The target was an Arm DNA-binding domain-containing protein from Gammaproteobacteria, possibly represented here by a single domain.

Target sequence: MPLSDTAARQAKFTGKQQKLSDEKGLFLLITSSGKYWRLKFRFGGKEKVLALGVYPEVSLKDARVKREEARRLMASIQVLPESRAR

The binder was an antibody Fv, numbered sequentially along each chain.

Starting design: VH: EVQLVESGPALVKPTQTLTLTCSFSGFSLSDSDMSASWIRQPPGKALEWLALILYYDGKVYITYSSSLKTRLTISKDTSKSQVVLTMTNMDPVDTATYYCARLNFNIAQLLITMDLWGRGTLVTVSS VL: QPVLTQPPSASGTPGQRVTISCSGSSSIIGGNPISWYQQVPGTAPKLLIYGNSNRPSGVPDRFSGSKSATSASLAISGLQSEDEADYYCAALLIDNGLYWVFGGGTKLTVL

Structure prediction before any mutation:
């Protein structure tokens, strides 16, 4: 279920880290120090988690743009032919 | 901290092949520090991207400007800490300052940037 | 036609806010992260903005970047005489490989 602006704004730290999931690996991590956009993805067979910024400086809309840019970049790199021009 | 210096001939005759070297220096250079783009700028004109070589996760990726692809070859000489560009069949319109720039792949943001530029080297192509 | 279009020149007086535009298709601008480079005459370009709006360490916060679907903007607030330079937008195009493209550049004059 996609995350809403209201859910992102109203979420607060309750003493335990919490993830509010959006779509396609994007989630908002709620911590005692702030709310952080993260993107979960796979590259080279390994799972990785990227920092996309801090809510609300980075809005939900901006985080989704960053997710799409990041996902397209990683997909493009993984389909590039490897060069033997070492 | 990493530094880049371009080197190559200042003068090239039409039809000759240009070879440019981007030398990396710094402590503990990694393979990802050896990712680079080449960019040129004719006198008084705009920047034009030429080629890149990207190292990531044990793999090397190379792309070229579509209009110049048949004339360009980019390679890396890890033993010399160098990235090399060759450009065949030089013409007076290729007169420009040639820059190398480090490609920084910021994994935390999934962004590739040209975050460090060499001072450039002027190449004049004259008959 | 150019993939990224910038006005050839811009001007302002010290203390003003100036914006420099970079226009393109929605697939180019909306789909790809935009960078900005500053080139003081006689020097190499310097990365000013990356990922649409991020500043590298050492770049003053009076420089800011933003974008919409078809346009990216560099804003310079509190304009200073040392801001007189050429400014280039760039995009990393990813649909058929990894290709950088630059805008044509904007010469900023501080009056």
């Amino acid at each position: 279920m996609p995350l809403s602006d209201t859910a992102a704004r109203q979420a607060k730290f309750t003493g335990k880290q919490q993830k509010l999931s959006d779509e396609k690996g994007l989630f908002l991590l709620i911590t005692s120090s702030g709310k952080y956009w993260r993107l979960k993805f796979r590259f080279g067979g390994k799972e990785k988690v990227l920092a996309l910024g801090v809510y609300p400086e980075v809005s939900l809309k901006d985080a989704r743009v960053k997710r799409e840019e990041a996902r397209r970049l990683m997909a493009s790199i993984q389909v590039l032919p490897e060069s033997r021009a070492r | 901290e990493v530094q880049l210096v371009e080197s190559g001939p200042a003068l090239v005759k039409p039809t000759q092949t240009l070879t440019l070297t981007c030398s990396f220096s710094g402590f503990s250079l990694s393979d990802s520090d050896m990712s680079a783009s080449w960019i040129r700028q004719p006198p008084g004109k705009a920047l034009e991207w030429l080629a890149l070589i990207l190292y990531y996760d044990g793999k090397v990726y190379i792309t070229y400007s579509s209009s110049l692809k048949t004339r360009l070859t980019i390679s890396k000489d890890t033993s010399k800490s160098q990235v090399v560009l060759t450009m065949t069949n030089m013409d007076p319109v290729d007169t420009a300052t040639y820059y190398c720039a480090r490609l920084n792949f910021n994994i935390a943001q999934l962004l590739i940037t040209m975050d460090l530029w060499g001072r450039g080297t002027l190449v004049t192509v004259s008959s | 036609q150019p993939v990224l279009t910038q006005p050839p020149s811009a001007s302002g007086t010290p203390g003003q806010r100036v914006t420099i535009s970079c226009s393109g298709s929605s697939s180019i601008i909306g789909g790809n992260p935009i960078s900005w480079y500053q080139q003081v005459p006689g020097t190499a370009p310097k990365l000013l903005i990356y990922g649409n709006s991020n500043r590298p360490s050492g770049v003053p916060d009076r420089f800011s970047g933003s974008k919409s679907a078809t346009s990216a903007s560099l804003a310079i607030s509190g304009l200073q005489s040392e801001d007189e330079a050429d400014y280039y937008c760039a995009a990393l195009l990813i649909d058929n490989g990894l290709y950088w493209v630059f805008g044509g550049g904007t010469k900023l004059t501080v009056l």

The site on the target combined a helical stretch from K66 to I77, strand residues between F41 and L52, and a loop running from L80 to R86. All structures and outcomes were computed rather than measured, with each effect inferred by comparing predicted interfaces. Each step was judged against the incumbent, the best design so far. The first incumbent was the starting design, for which no binding orientation could be confidently modelled.

The first step swapped heavy-chain I to N at position 107, in CDR-H3, and predicted affinity was essentially unchanged. The new amide only grazed the target's L50, and there was no reliable earlier pose for comparison. The starting design remained the incumbent.

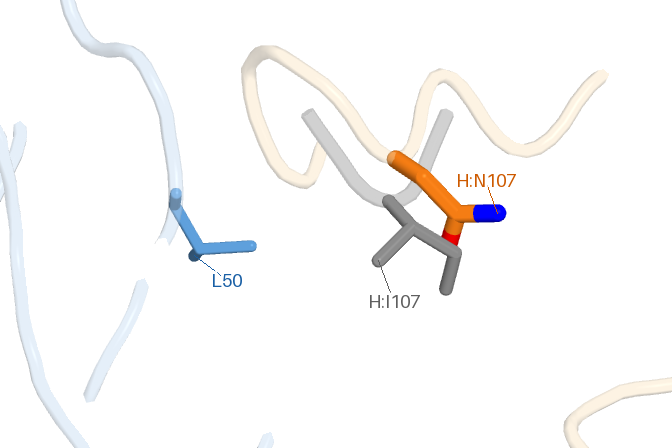
Heavy-chain I107N near target L50, with the old side chain in gray, the new one in orange and target residues in blue. These views use one predicted model apiece and draw its polar contacts as dashes; the text counts only contacts that most of the models share.

With light-chain N to K at position 32, in CDR-L1, the design was predicted to bind worse. The swap introduced a long, positively charged side chain, but neither version had a dependable pose, so contacts could not explain the result. It was discarded.

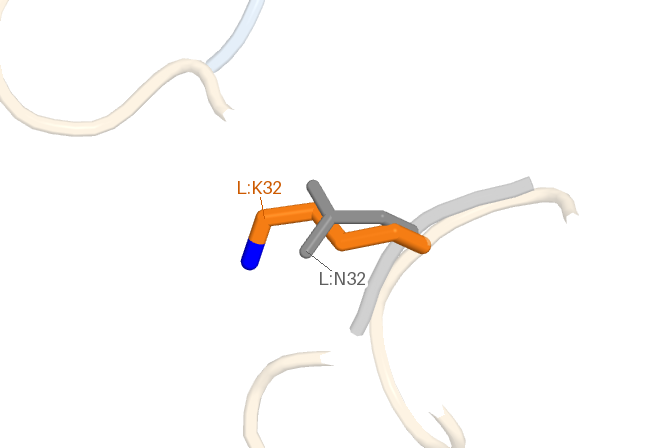
Light-chain N32K, with the old binder laid onto the new pose and no target residue close enough to draw.

Heavy-chain I to L at position 107 was then paired with light-chain L to N at position 98, in CDR-L3. The pair underperformed in silico and was dropped. The pose remained uncertain, and the effect of reshaping one hydrophobic side chain could not be separated from that of making another polar.

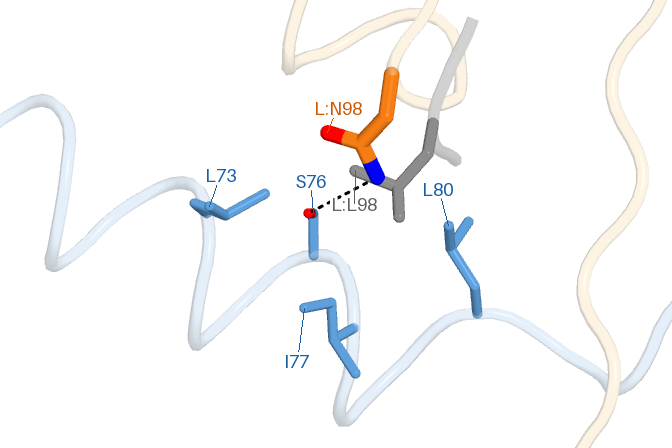
Light-chain L98N with target L73, S76, I77 and L80.

The next step combined heavy-chain L to I at position 110, in CDR-H3, with light-chain G to P at position 97, in CDR-L3. Predicted affinity rose. A defined pose emerged, in which heavy-chain I110 rested against the target's F41, L50, A70, L73 and M74, a nonpolar patch well suited to a branched hydrocarbon. Light-chain P97 made no consistent contact, although proline may have stiffened its loop. Neither swap could be credited alone, and both entered the incumbent.

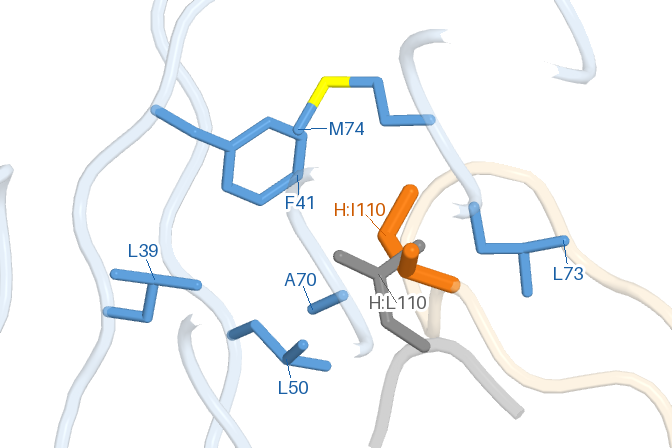
Heavy-chain L110I among target L39, F41, L50, A70, L73 and M74.

Light-chain G to L at position 31, in CDR-L1, was predicted to improve binding and was retained. Both residues hydrogen-bonded to the target's R72 through their backbone. Elsewhere, heavy-chain D57 and I62 gained packing against target K48 and P81, respectively, while heavy-chain I110 lost touch with target L50. The benefit was therefore probably indirect, perhaps arising from a less flexible loop.

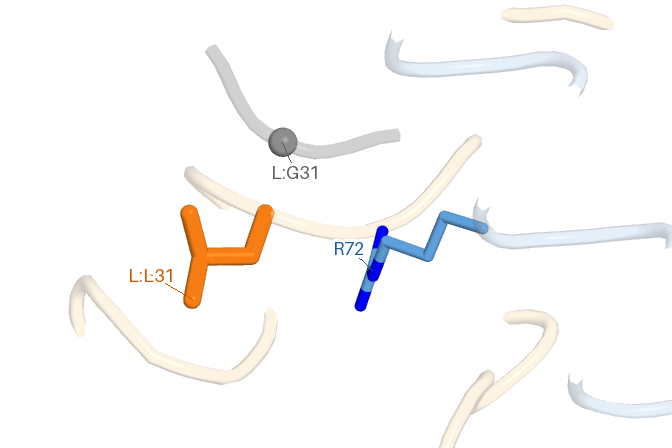
Light-chain G31L beside target R72.

Two heavy-chain swaps followed, G to I at position 58, in CDR-H2, and I to F at position 107. Predicted affinity fell, and neither was kept. Position 58 lost its faint contact with the target's R86, while position 107 moved from target L50 to F43. The pose shifted: heavy-chain Y56 left target F43 and M74 for I77 and L80, and heavy-chain L54 lost target I77. Added bulk at either position may have displaced the binder.

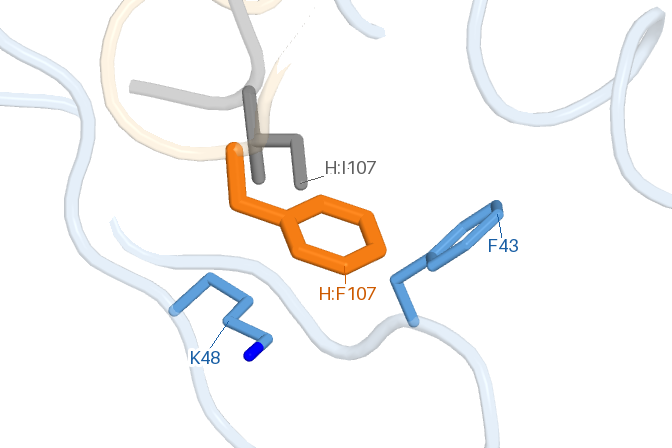
Heavy-chain I107F with target F43 and K48, the old binder laid onto the new pose.

Swapping light-chain I to T at position 94, in CDR-L3, gave lower predicted affinity. Isoleucine had packed against the target's R72 and L73. Threonine kept the L73 contact, hydrogen-bonded to R72 and formed a backbone hydrogen bond to target S76. Despite some new packing elsewhere, heavy-chain D57 lost its salt bridge and packing with target K48, and heavy-chain Y61 lost target F43. In this background, those distant losses apparently outweighed the new bonds, and the incumbent stood.

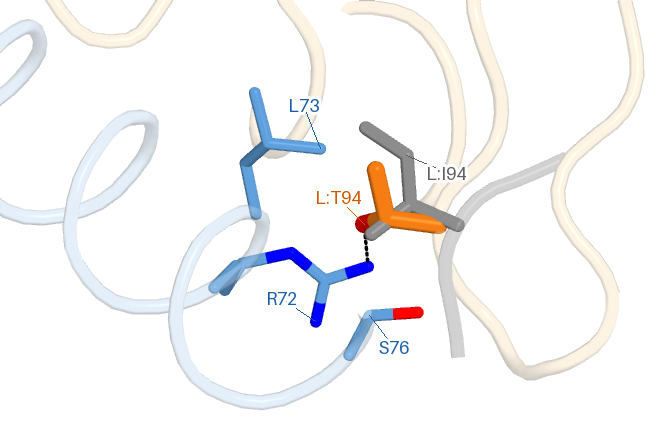
Light-chain I94T with target R72, L73 and S76.

A design carrying heavy-chain V to N at position 60, in CDR-H2, outperformed the incumbent in silico and replaced it. Asparagine preserved the backbone-to-backbone hydrogen bond with the target's S83 but gave up valine's packing against that residue. No added contact explained the gain, though a polar side chain may have been better suited to this largely polar end of the target loop.

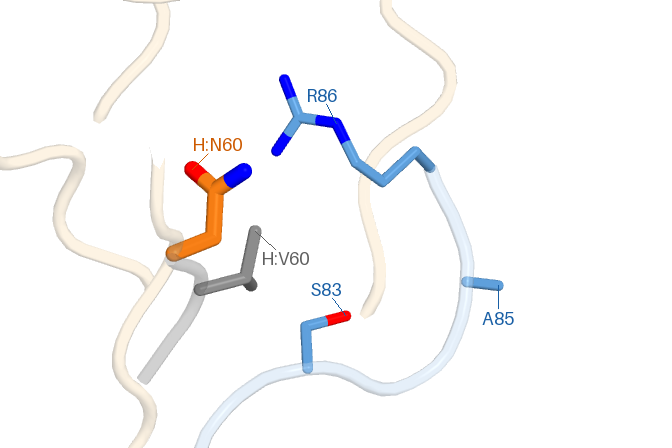
Heavy-chain V60N near target S83, A85 and R86.

Heavy-chain I to L at position 107 returned, now with light-chain N to G at position 96, in CDR-L3, and predicted affinity held level. Leucine met the target's L50 as isoleucine had. Glycine made a backbone hydrogen bond to target S76, where asparagine had lacked a stable contact, while heavy-chain D57 stopped packing against target K48. The exchange brought no evident advantage and was not adopted.

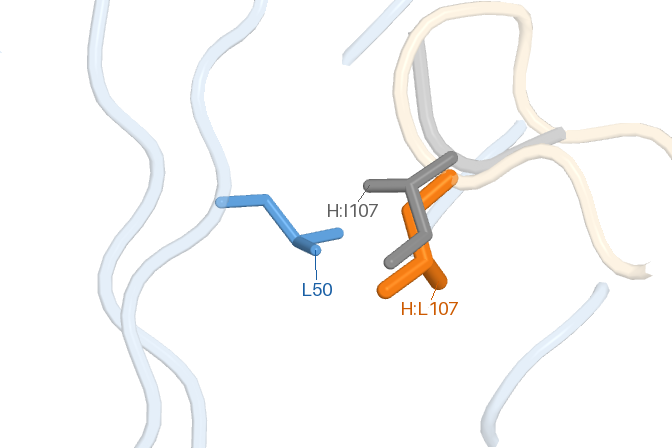
Heavy-chain I107L against target L50.

After heavy-chain Y to V at position 61, in CDR-H2, predicted affinity fell sharply. Tyrosine had spanned the target's F43, I77, L80 and E82, whereas valine reached only L80. Heavy-chain F105 also lost target M74 and D57 lost its packing on target K48, although I110 regained target L50. The broad ring seemed to bridge strand, helix and loop in a way that a short side chain could not, and tyrosine stayed.

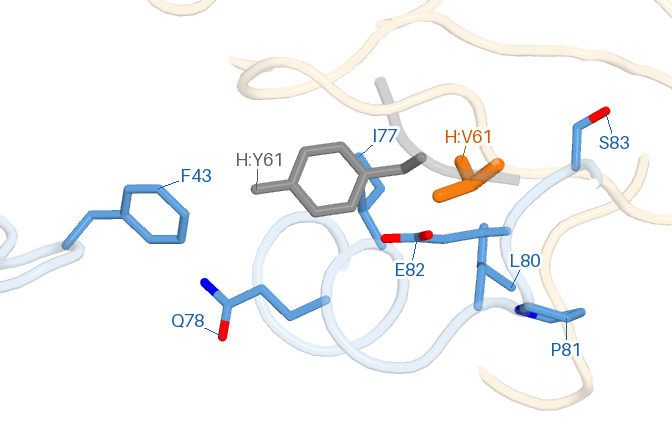
Heavy-chain Y61V with target residues including F43, I77, L80 and E82.

Heavy-chain N to S at position 60 was predicted to bind about equally well. The backbone hydrogen bond to the target's S83 persisted, suggesting that another small polar residue could serve and that the amide itself was dispensable. The incumbent kept asparagine.

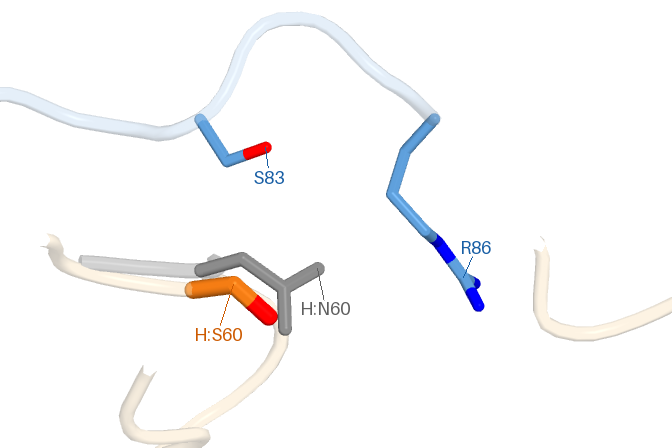
Heavy-chain N60S near target S83 and R86.

Predicted affinity was similar after heavy-chain D to E at position 31, in CDR-H1. Neither acid engaged the target consistently, so lengthening the side chain while keeping its charge apparently mattered little. The swap was set aside.

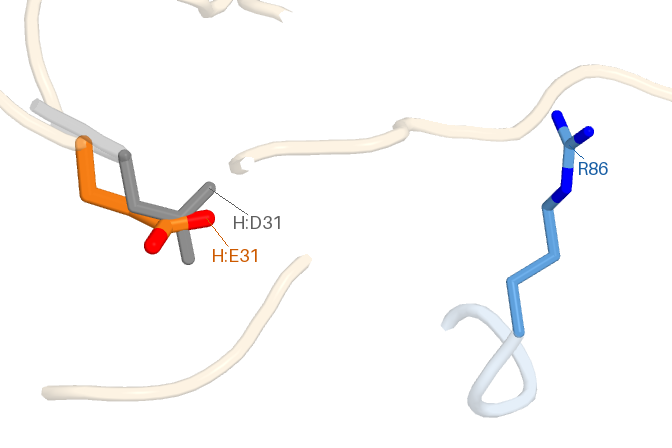
Heavy-chain D31E with target R86.

Light-chain N to D at position 96 left predicted affinity about where it was. The added negative charge found no lasting partner, just as the amide had found none. Heavy-chain D57 again lost its packing against target K48, at no evident cost, and the incumbent was unchanged.

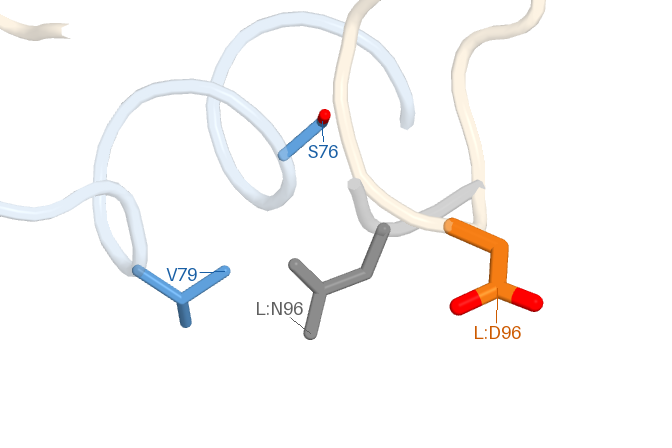
Light-chain N96D near target S76 and V79.

Two light-chain swaps were revisited together, I to T at position 94 and N to G at position 96, and the design matched the incumbent in silico. Threonine kept the packing on target R72 and L73 and the backbone bond to S76 that isoleucine now made, and also packed against S76. Glycine added its own backbone bond to that serine. Light-chain L31, P97 and L98 gained packing, but light-chain N32 and D95 lost their hydrogen bond and salt bridge to target R72, and heavy-chain F105 lost target M74. Gains and losses seemed to cancel, and the pair was not kept.

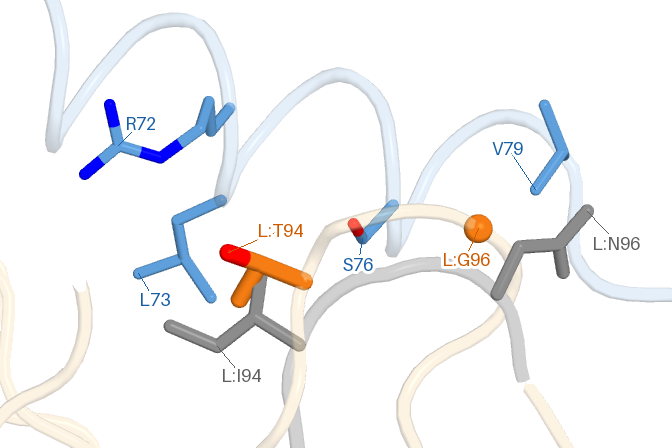
Light-chain I94T and N96G with target R72, L73, S76 and V79.

Heavy-chain N to L at position 60 was predicted to impair binding and was rejected. Leucine retained the backbone bond to the target's S83 and added packing against S83 and A85, while heavy-chain I110 recovered target L50. Extra contact thus brought no benefit. Taken with valine and serine, the result suggested that this position preferred polar side chains to hydrophobic ones.

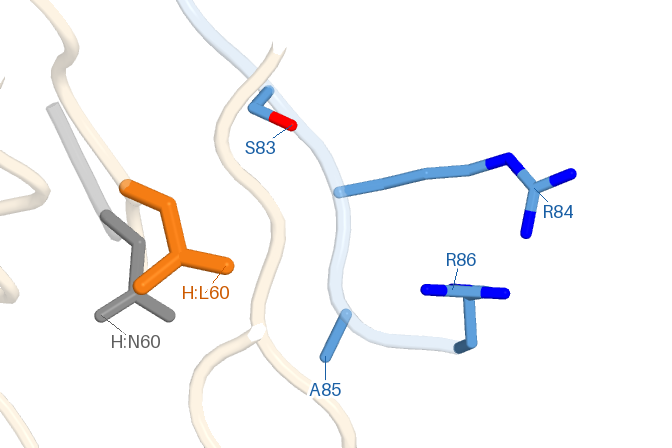
Heavy-chain N60L with target S83, R84, A85 and R86.

Heavy-chain Y to F at position 61 made little difference to predicted affinity. Phenylalanine covered the same target residues, F43, I77, L80 and E82, implying that the ring mattered and the hydroxyl contributed little. The incumbent retained tyrosine.

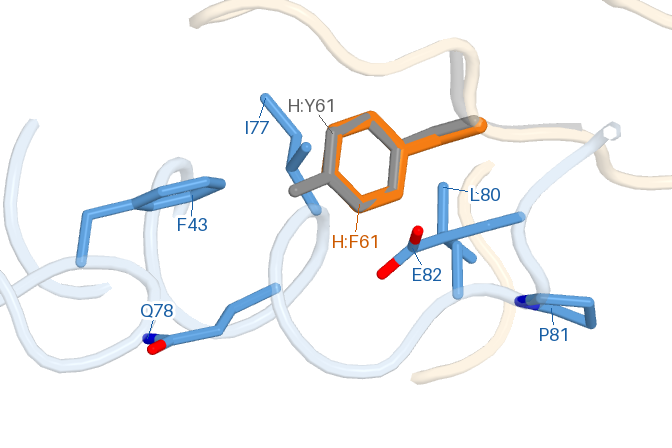
Heavy-chain Y61F with target residues including F43, I77, L80 and E82.

The best design overall carried heavy-chain V60N and L110I with light-chain G31L and G97P. Its interface was confidently modelled, and its predicted affinity was far higher than that of the starting design.

Final design: VH: EVQLVESGPALVKPTQTLTLTCSFSGFSLSDSDMSASWIRQPPGKALEWLALILYYDGKNYITYSSSLKTRLTISKDTSKSQVVLTMTNMDPVDTATYYCARLNFNIAQILITMDLWGRGTLVTVSS VL: QPVLTQPPSASGTPGQRVTISCSGSSSIIGLNPISWYQQVPGTAPKLLIYGNSNRPSGVPDRFSGSKSATSASLAISGLQSEDEADYYCAALLIDNPLYWVFGGGTKLTVL

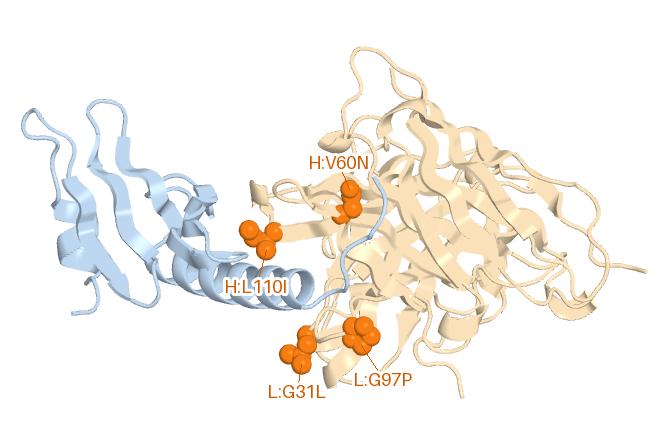
The final complex, with the target in pale blue, the binder in pale orange and side chains that differ from the start as orange spheres.

The predictions favored a binder that covered the target's hydrophobic surface, particularly F43, L73, M74, I77 and L80. The clearest requirement was an aromatic ring, Y or F, at heavy-chain position 61. Around it, heavy-chain L54, Y56 and F105 supplied nonpolar packing, I107 met target L50, and I110 and I112 lay against target L73, with I110 finally also touching E69 and A70. Light-chain I94 and L98 extended this cover to target L73 and L80.

At the edges, the favored model paired opposite charges: heavy-chain D57 with target K46 and K48, heavy-chain K59 with target E82, and light-chain D95 with target R72, which also hydrogen-bonded to light-chain L31 and N32. Heavy-chain positions 60 and 62 bound the target loop through backbone hydrogen bonds to S83 and P81. Position 60 did best with a small polar residue, N or S, and light-chain position 31 preferred leucine to glycine.

The predictions argued against shortening heavy-chain position 61 to valine, placing a hydrophobic residue at heavy-chain position 60, or enlarging heavy-chain positions 58 and 107 together. Threonine at light-chain position 94 offered no advantage in either setting, and new contacts alone did not reliably raise predicted affinity.